The starting design was a 77-residue minibinder directed at a PKD domain-containing protein from Micrococcaceae. It paired its first strand with a strand of the target and laid its third helix across a neighboring, largely hydrophobic patch. Every structure and binding outcome described here comes from computation, not from measurement.

Target sequence: MNPPLTVPGAAQDIAKVTPERFSELPILASKIISQPENFSLRNGNAHLFADSATQNFNIVIFDQDVRVRAIPIAYAWNYGDGALRTLNFPGTAVPDHSFDEATSTSHVYKETGDYGVGLSTRYRGEYSTEGGPWTPIPGVANVPSAPITMSVWRTKKVLVADDCGTKPSGPGCASIFE

Starting binder: MIKEKIKKFVEEYKEIDEELKKSKILIIIESKDGKEEYIIYFDKKGEIQLKNASLSDEAIIATLKAVLFGGLVDDDN

The predicted pose of the binder on its target:
Amino acid sequence: MNPPLTVPGAAQDIAKVTPERFSELPILASKIISQPENFSLRNGNAHLFADSATQNFNIVIFDQDVRVRAIPIAYAWNYGDGALRTLNFPGTAVPDHSFDEATSTSHVYKETGDYGVGLSTRYRGEYSTEGGPWTPIPGVANVPSAPITMSVWRTKKVLVADDCGTKPSGPGCASIFE
Amino acid sequence: MIKEKIKKFVEEYKEIDEELKKSKILIIIESKDGKEEYIIYFDKKGEIQLKNASLSDEAIIATLKAVLFGGLVDDDN
């Protein structure tokens, strides 16, 4: 029997992270964010994006300290209206977003309704044993997000009422708002 | 505060559309189930009159921008 190779700070068996072990890590799901929250207009651009990040874990295998990082690489959207979309970026908040402006992650609902929006984030893994070089973990982990509801409404009426003196009961006149 | 954000929006809007500065405007949105919410209108002085809907401040502002600037109007009449 050959003596095992000994490296300072390492056991005879070098700790490795298998695809199975990686998929068992408590990787936090991305958060689905809509802007504005849970509301859109039909035929408008519903801004949806993911709040996600690389996550770090410290585990012990064979009494060795192993650092693991889960790196998001894909975002699989289910918009709840039959549309599916997979992106390789999470998107971001858009200051002053308006429904007439498309974003890199926005979606257009064609009908009013309440839609369940789903997201699955794909992670690849890397590990470092005892502060050594990062090694890729084969395979991926797919982590589903808690769904949100998108309530899609329509603009029913826009009225301009210049003649409230003669038609005080008309839409847009002060009598409607008082 | 919603009133402060809407006042800033109205000032910007008044520079773009002279006809709407002079008018009362009513905006109604409708859900699939026929629930209606009143959003906001401008009186003849151009003063904002807020009908407080169940919508968030952000939803109100996004709707106003899309309807008034973007022409996103879904009028059945």

Along the paired strands, binder I28 and E30 made backbone hydrogen bonds to target K156 and R154, while binder I29 rested against target F39 and W153. The third helix covered target P36, F39, L41 and F99. In the binder's tail, D74 and D76 formed salt bridges with target R42 and R154. Each variant was built on the best design so far, called the baseline, and compared with it.

The first variant, K35->Y in the binder's second strand with D75->R in its tail, was a poorer predicted binder. K35 had only grazed target W153, and the tyrosine found no lasting partner. D75 had made no steady contact, and the arginine merely brushed target R42. Like-charge repulsion there may have contributed, but the contacts gave no clear explanation.

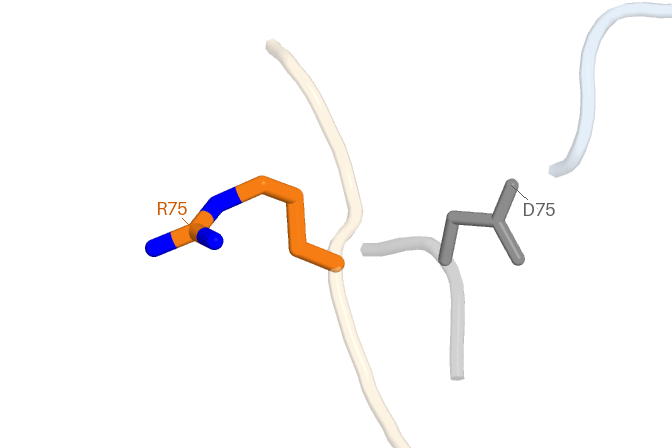
Binder D75->R, with the old binder laid onto the new pose and no target residue near enough to draw; close-ups show old side chains in gray, new ones in orange and target residues in blue. Here and below, any dashes link polar atoms that lie close in one sampled model; some don't hold up in repeat predictions, and the text doesn't count them.

With L26->K in the first strand and A59->I in the third helix, predicted binding was stronger. L26 had leaned on target G172, whereas the lysine lay against V158 and V160 and made a backbone hydrogen bond to V158, extending the strand pairing. Binder I59 met the same target residues as the alanine, P36 and F39, but offered them more hydrophobic surface. Either mutation could have been responsible, and both entered the baseline.

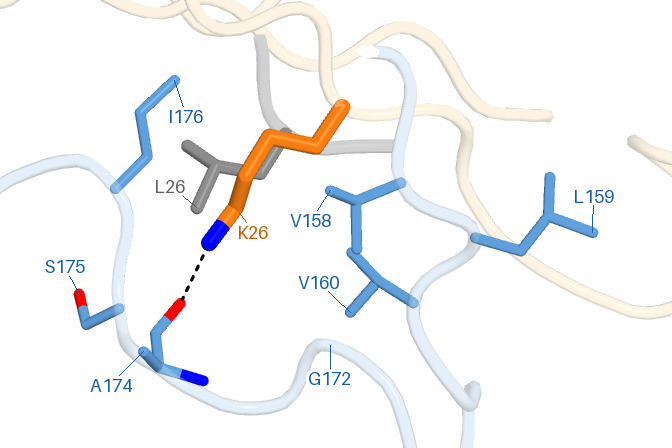
Binder L26->K near target V158, V160 and G172.

Combining K24->F in the first strand with V73->Q in the tail gave a much poorer predicted binder. The phenylalanine kept the backbone bond to target V160 and added contacts with V160, D162 and D163. The glutamine, however, lost the valine's contact with target K156, and its neighbors L72 and D74 both lost their hydrogen bonds to target T155. A loosened tail may have outweighed the new packing.

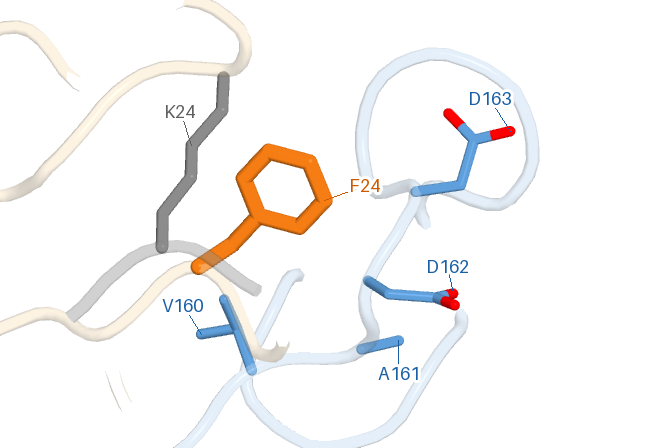
Binder K24->F beside target V160, D162 and D163.

Predicted binding was weaker with I59->Y and A62->P, both in the third helix. The tyrosine still met target P36 and F39 and added a hydrogen bond to the backbone of target E37, while the proline kept the alanine's contacts with P36 and F99. Proline lacks the amide hydrogen that a helix relies on, so it may have strained this segment, although the bulkier tyrosine could also have been at fault.

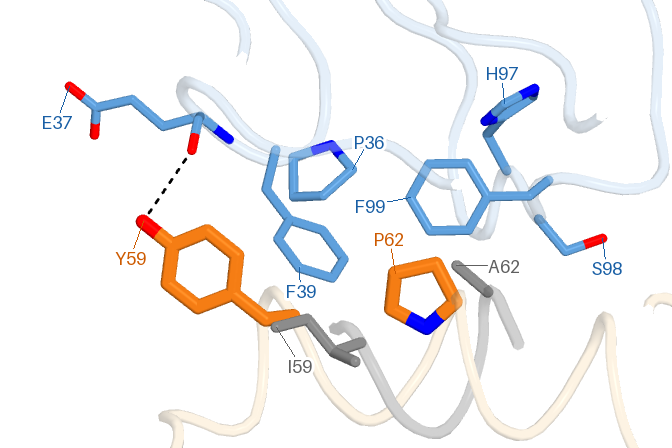
Binder I59->Y and A62->P against target P36, E37, F39 and F99.

The next variant carried I25->P, I28->L and E30->W in the first strand and D74->Q in the tail, and it was a poorer predicted binder. The pose shifted, and binder residue 25 moved from target K157 to V160. Backbone bonds to the target strand disappeared at binder positions 24, 28 and 30. The tryptophan lay against target T155 without the glutamate's salt bridge to R154, and the glutamine traded the salt bridge to R42 for a hydrogen bond to its backbone. Disrupted pairing and lost charge pairs were both plausible causes.

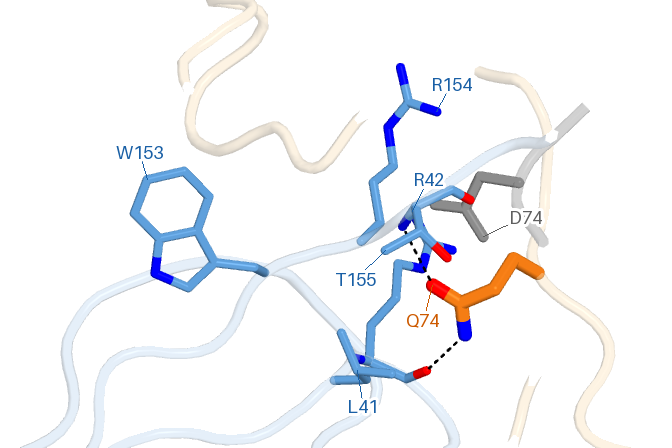
Binder D74->Q among target R42, R154 and T155.

On its own, I29->F in the first strand weakened predicted binding. The ring touched the same target residues as the isoleucine, F39, W153 and T155, so its extra bulk reached no new partner. Elsewhere, binder V67 lost contact with target K157 and binder D74 gained a salt bridge to R154. These small changes did not clearly account for the result.

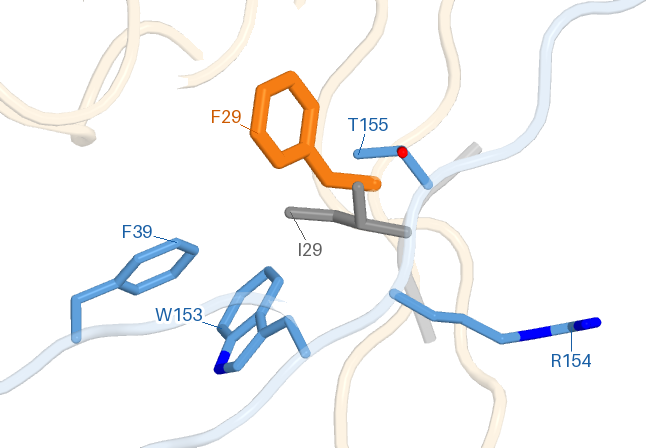
Binder I29->F beside target F39, W153 and T155.

A variant with I25->E and I28->N in the first strand, S31->K in the following loop and I59->L in the third helix was a far poorer predicted binder. No reliable pose emerged, so its contacts could not be read. The original residues had engaged target K157, K156, W153 and the P36/F39 patch, respectively. Replacing two isoleucines, which favor strands, with polar residues may have undermined the pairing strand.

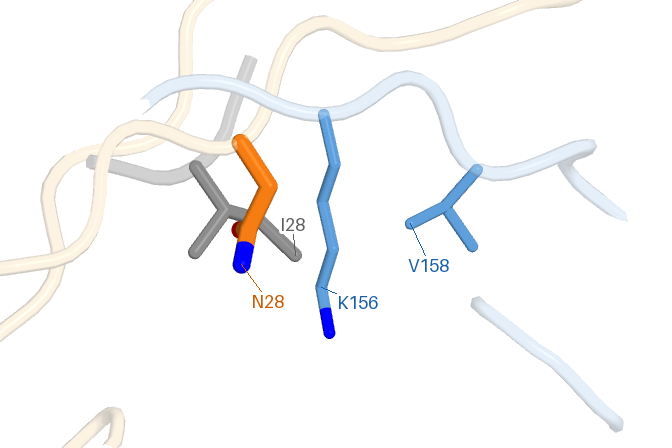
Binder I28->N near target K156 and V158.

Predicted binding was also much weaker with E30->P in the first strand and Y38->W in the second. The proline still touched target R154 but lost both the backbone bond and the salt bridge, consistent with its having neither an amide hydrogen nor a charge. The tryptophan only skimmed target W153, from a position that had made no steady contact before. Binder I29 also came away from target F39.

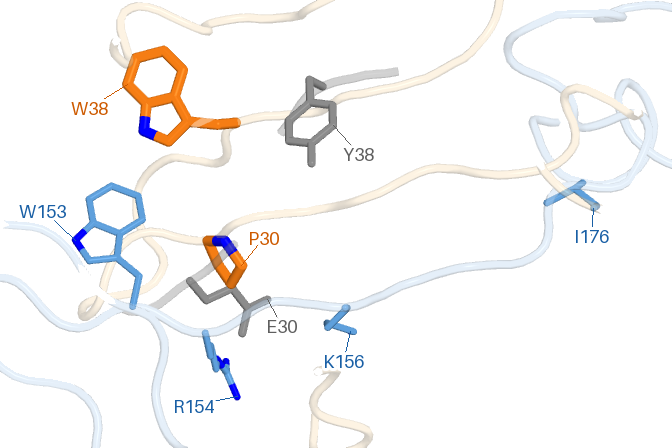
Binder E30->P and Y38->W with target W153, R154 and K156.

Together, E58->R and K65->M in the third helix made a poorer predicted binder. Binder residue 58 left target P36 to touch D96 and hydrogen-bond to the backbone of P95. The methionine stayed against target S98 but could not make the lysine's hydrogen bond to the backbone of D96. It also removed a positive charge beside an acidic target loop, which may have been part of the cost.

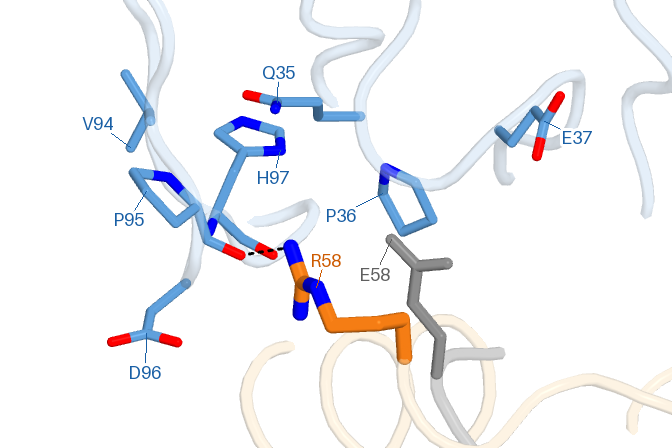
Binder E58->R near target P36, P95 and D96.

With K32->R in the loop after the first strand, I59->V in the third helix, and L72->I and D74->Q in the tail, predicted binding was weaker. The arginine settled more closely on target T112 and G113, and the valine retained P36 and F39. The tail changed most. Binder L72 had touched target L41, N43, G44 and F99 and hydrogen-bonded to T155, but the isoleucine reached only D100. The glutamine lost the salt bridge to R42 and the backbone bond to T155, again suggesting that the tail's grip mattered.

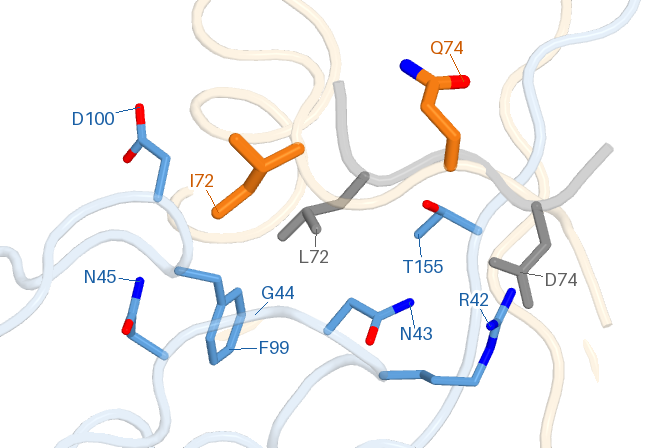
Binder L72->I and D74->Q around target R42, N43, G44, F99, D100 and T155.

Introducing K24->P in the first strand and A53->V in a loop left predicted binding essentially unchanged, and the baseline was kept. The proline preserved the backbone bond to target V160, as it can still accept one through its carbonyl, and it nestled against V160, I176 and F177. Binder residue 53 made no steady contact in either form. The gains may have been offset by binder K26 losing its packing on target V158 and binder D76 losing its salt bridge to K156.

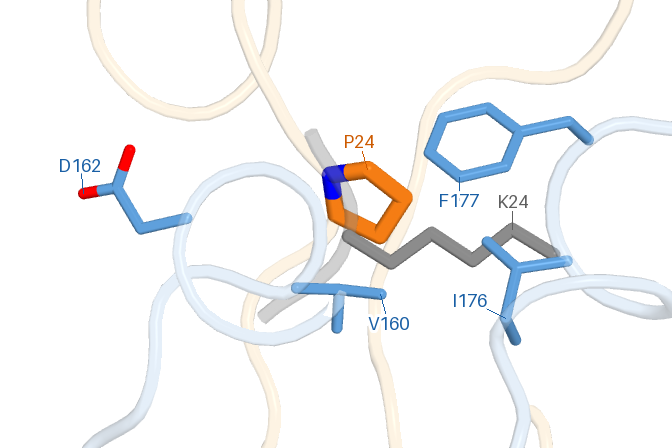
Binder K24->P beside target V160, I176 and F177.

The single mutation E36->K, in the second strand, produced a better predicted binder and was carried forward. Both side chains lay against target W153, and the glutamate's original salt bridge to K156 had already gone from the baseline. A lysine can interact favorably with an aromatic ring, which may have helped, though the local contacts did not establish this. Farther away, the third helix gained contacts with target D96 and F99, including a backbone bond from binder A62 to F99.

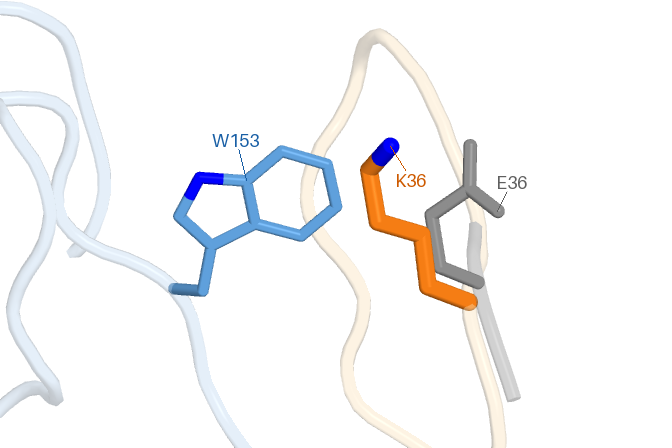
Binder E36->K next to target W153.

Predicted binding was far weaker for a variant combining K22->M in the second helix, I25->L and I29->F in the first strand, and E37->Y in the second strand. The methionine lost a faint contact with target D162, the leucine stayed on K157, and the tyrosine scarcely reached W153. The phenylalanine kept target W153 and T155 but lost F39. Salt bridges from binder K5 to target D96 and from binder E19 to target K157 also vanished, so the damage could not be traced to one site.

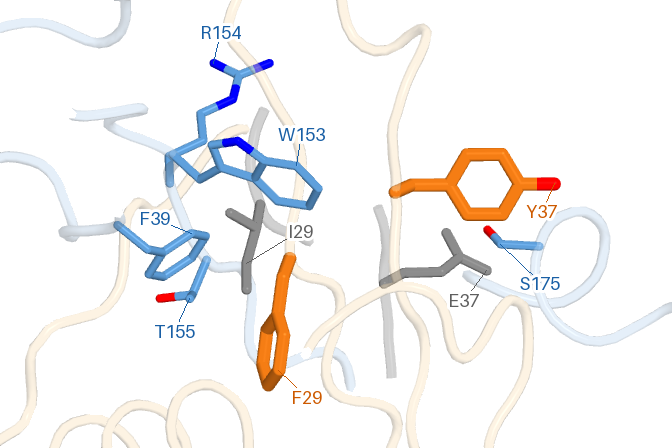
Binder I29->F and E37->Y with target F39, W153 and T155.

Another variant joined F9->V in the first helix, S23->A and D33->K in loops, and I29->F in the first strand, and it was a better predicted binder. Binder residue 9 made no steady target contact before or after, and residue 23 remained marginal. D33 had sat near the like charge of target D114, whereas the lysine formed a salt bridge with it and lay against W153. This time F29 reached target L41 as well as F39, W153 and T155. The charge reversal was a plausible source of the gain, while the value of F29 seemed to depend on its surroundings. All four mutations entered the baseline.

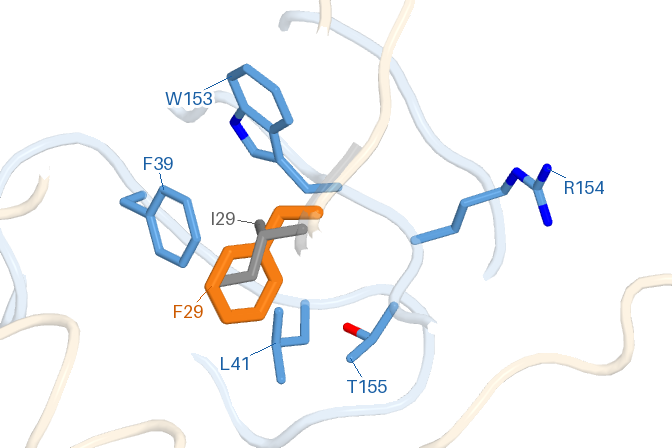
Binder I29->F among target F39, L41, W153 and T155.

The combination of I25->Q, F29->Y and E30->D in the first strand with D76->E in the tail was a much poorer predicted binder. The glutamine all but left target K157. The tyrosine kept only W153, perhaps because its hydroxyl suited the hydrophobic F39/L41 patch poorly. The shorter aspartate held the salt bridge to target R154 but lost the backbone bond there and the salt bridge to K156. Binder E76 preserved both of its salt bridges, making the strand mutations the likelier cause.

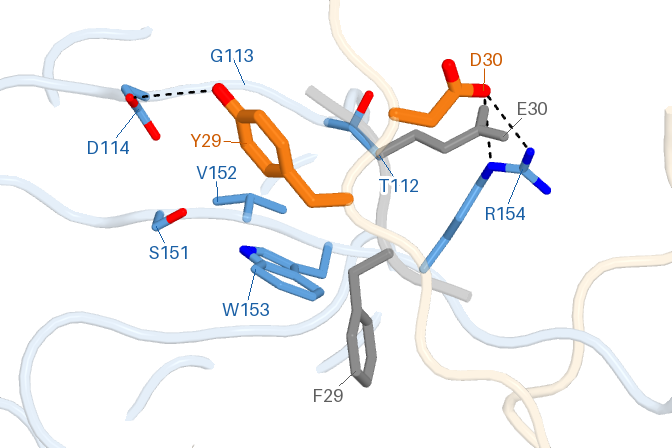
Binder F29->Y and E30->D near target D114, W153 and R154, with the old binder laid onto the new pose.

The best design overall carried F9->V, S23->A, L26->K, I29->F, D33->K, E36->K and A59->I. It was a far better predicted binder than the starting design, and its interface was modelled with confidence.

Final binder: MIKEKIKKVVEEYKEIDEELKKAKIKIIFESKKGKKEYIIYFDKKGEIQLKNASLSDEIIIATLKAVLFGGLVDDDN

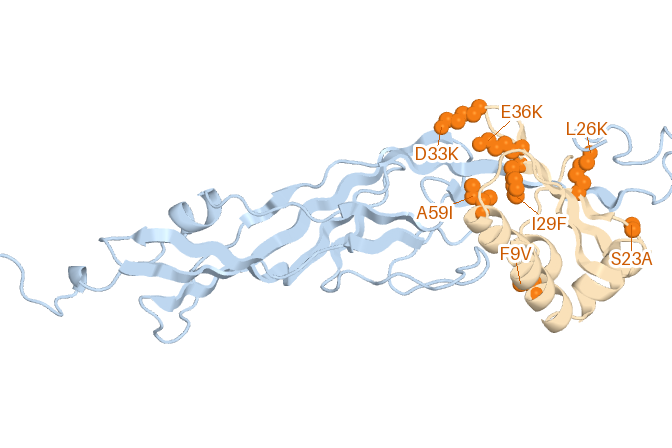
The final complex, with the target in pale blue, the binder in pale orange and side chains that differ from the start as orange spheres.

Against this target, the predictions favored a continuous strand pairing, with binder positions 24, 26, 28 and 30 bonded to the backbone of target V160, V158, K156 and R154. Every variant that replaced binder I25, I28 or E30 fared worse, though always alongside other mutations. The target's hydrophobic patch of P36, F39, L41 and F99 was best served by isoleucine at binder position 59, alanine at 62 and leucine at 72. Position 29 suited a nonpolar side chain that kept hold of target F39, with phenylalanine favored in only one setting.

The predictions also favored matching the target's charges. Binder E30, D74 and D76 faced its basic R42, R154 and K156, while lysines at binder positions 5, 33 and 65 met its acidic D96, D114, D100 and E101. Lysine at binder position 36, against target W153, was the one mutation shown to improve predicted binding by itself. The results argued against proline at binder position 30 or within the third helix, polar replacements for the pairing strand's hydrophobic residues, and changes that pull the tail away from target R42 and T155.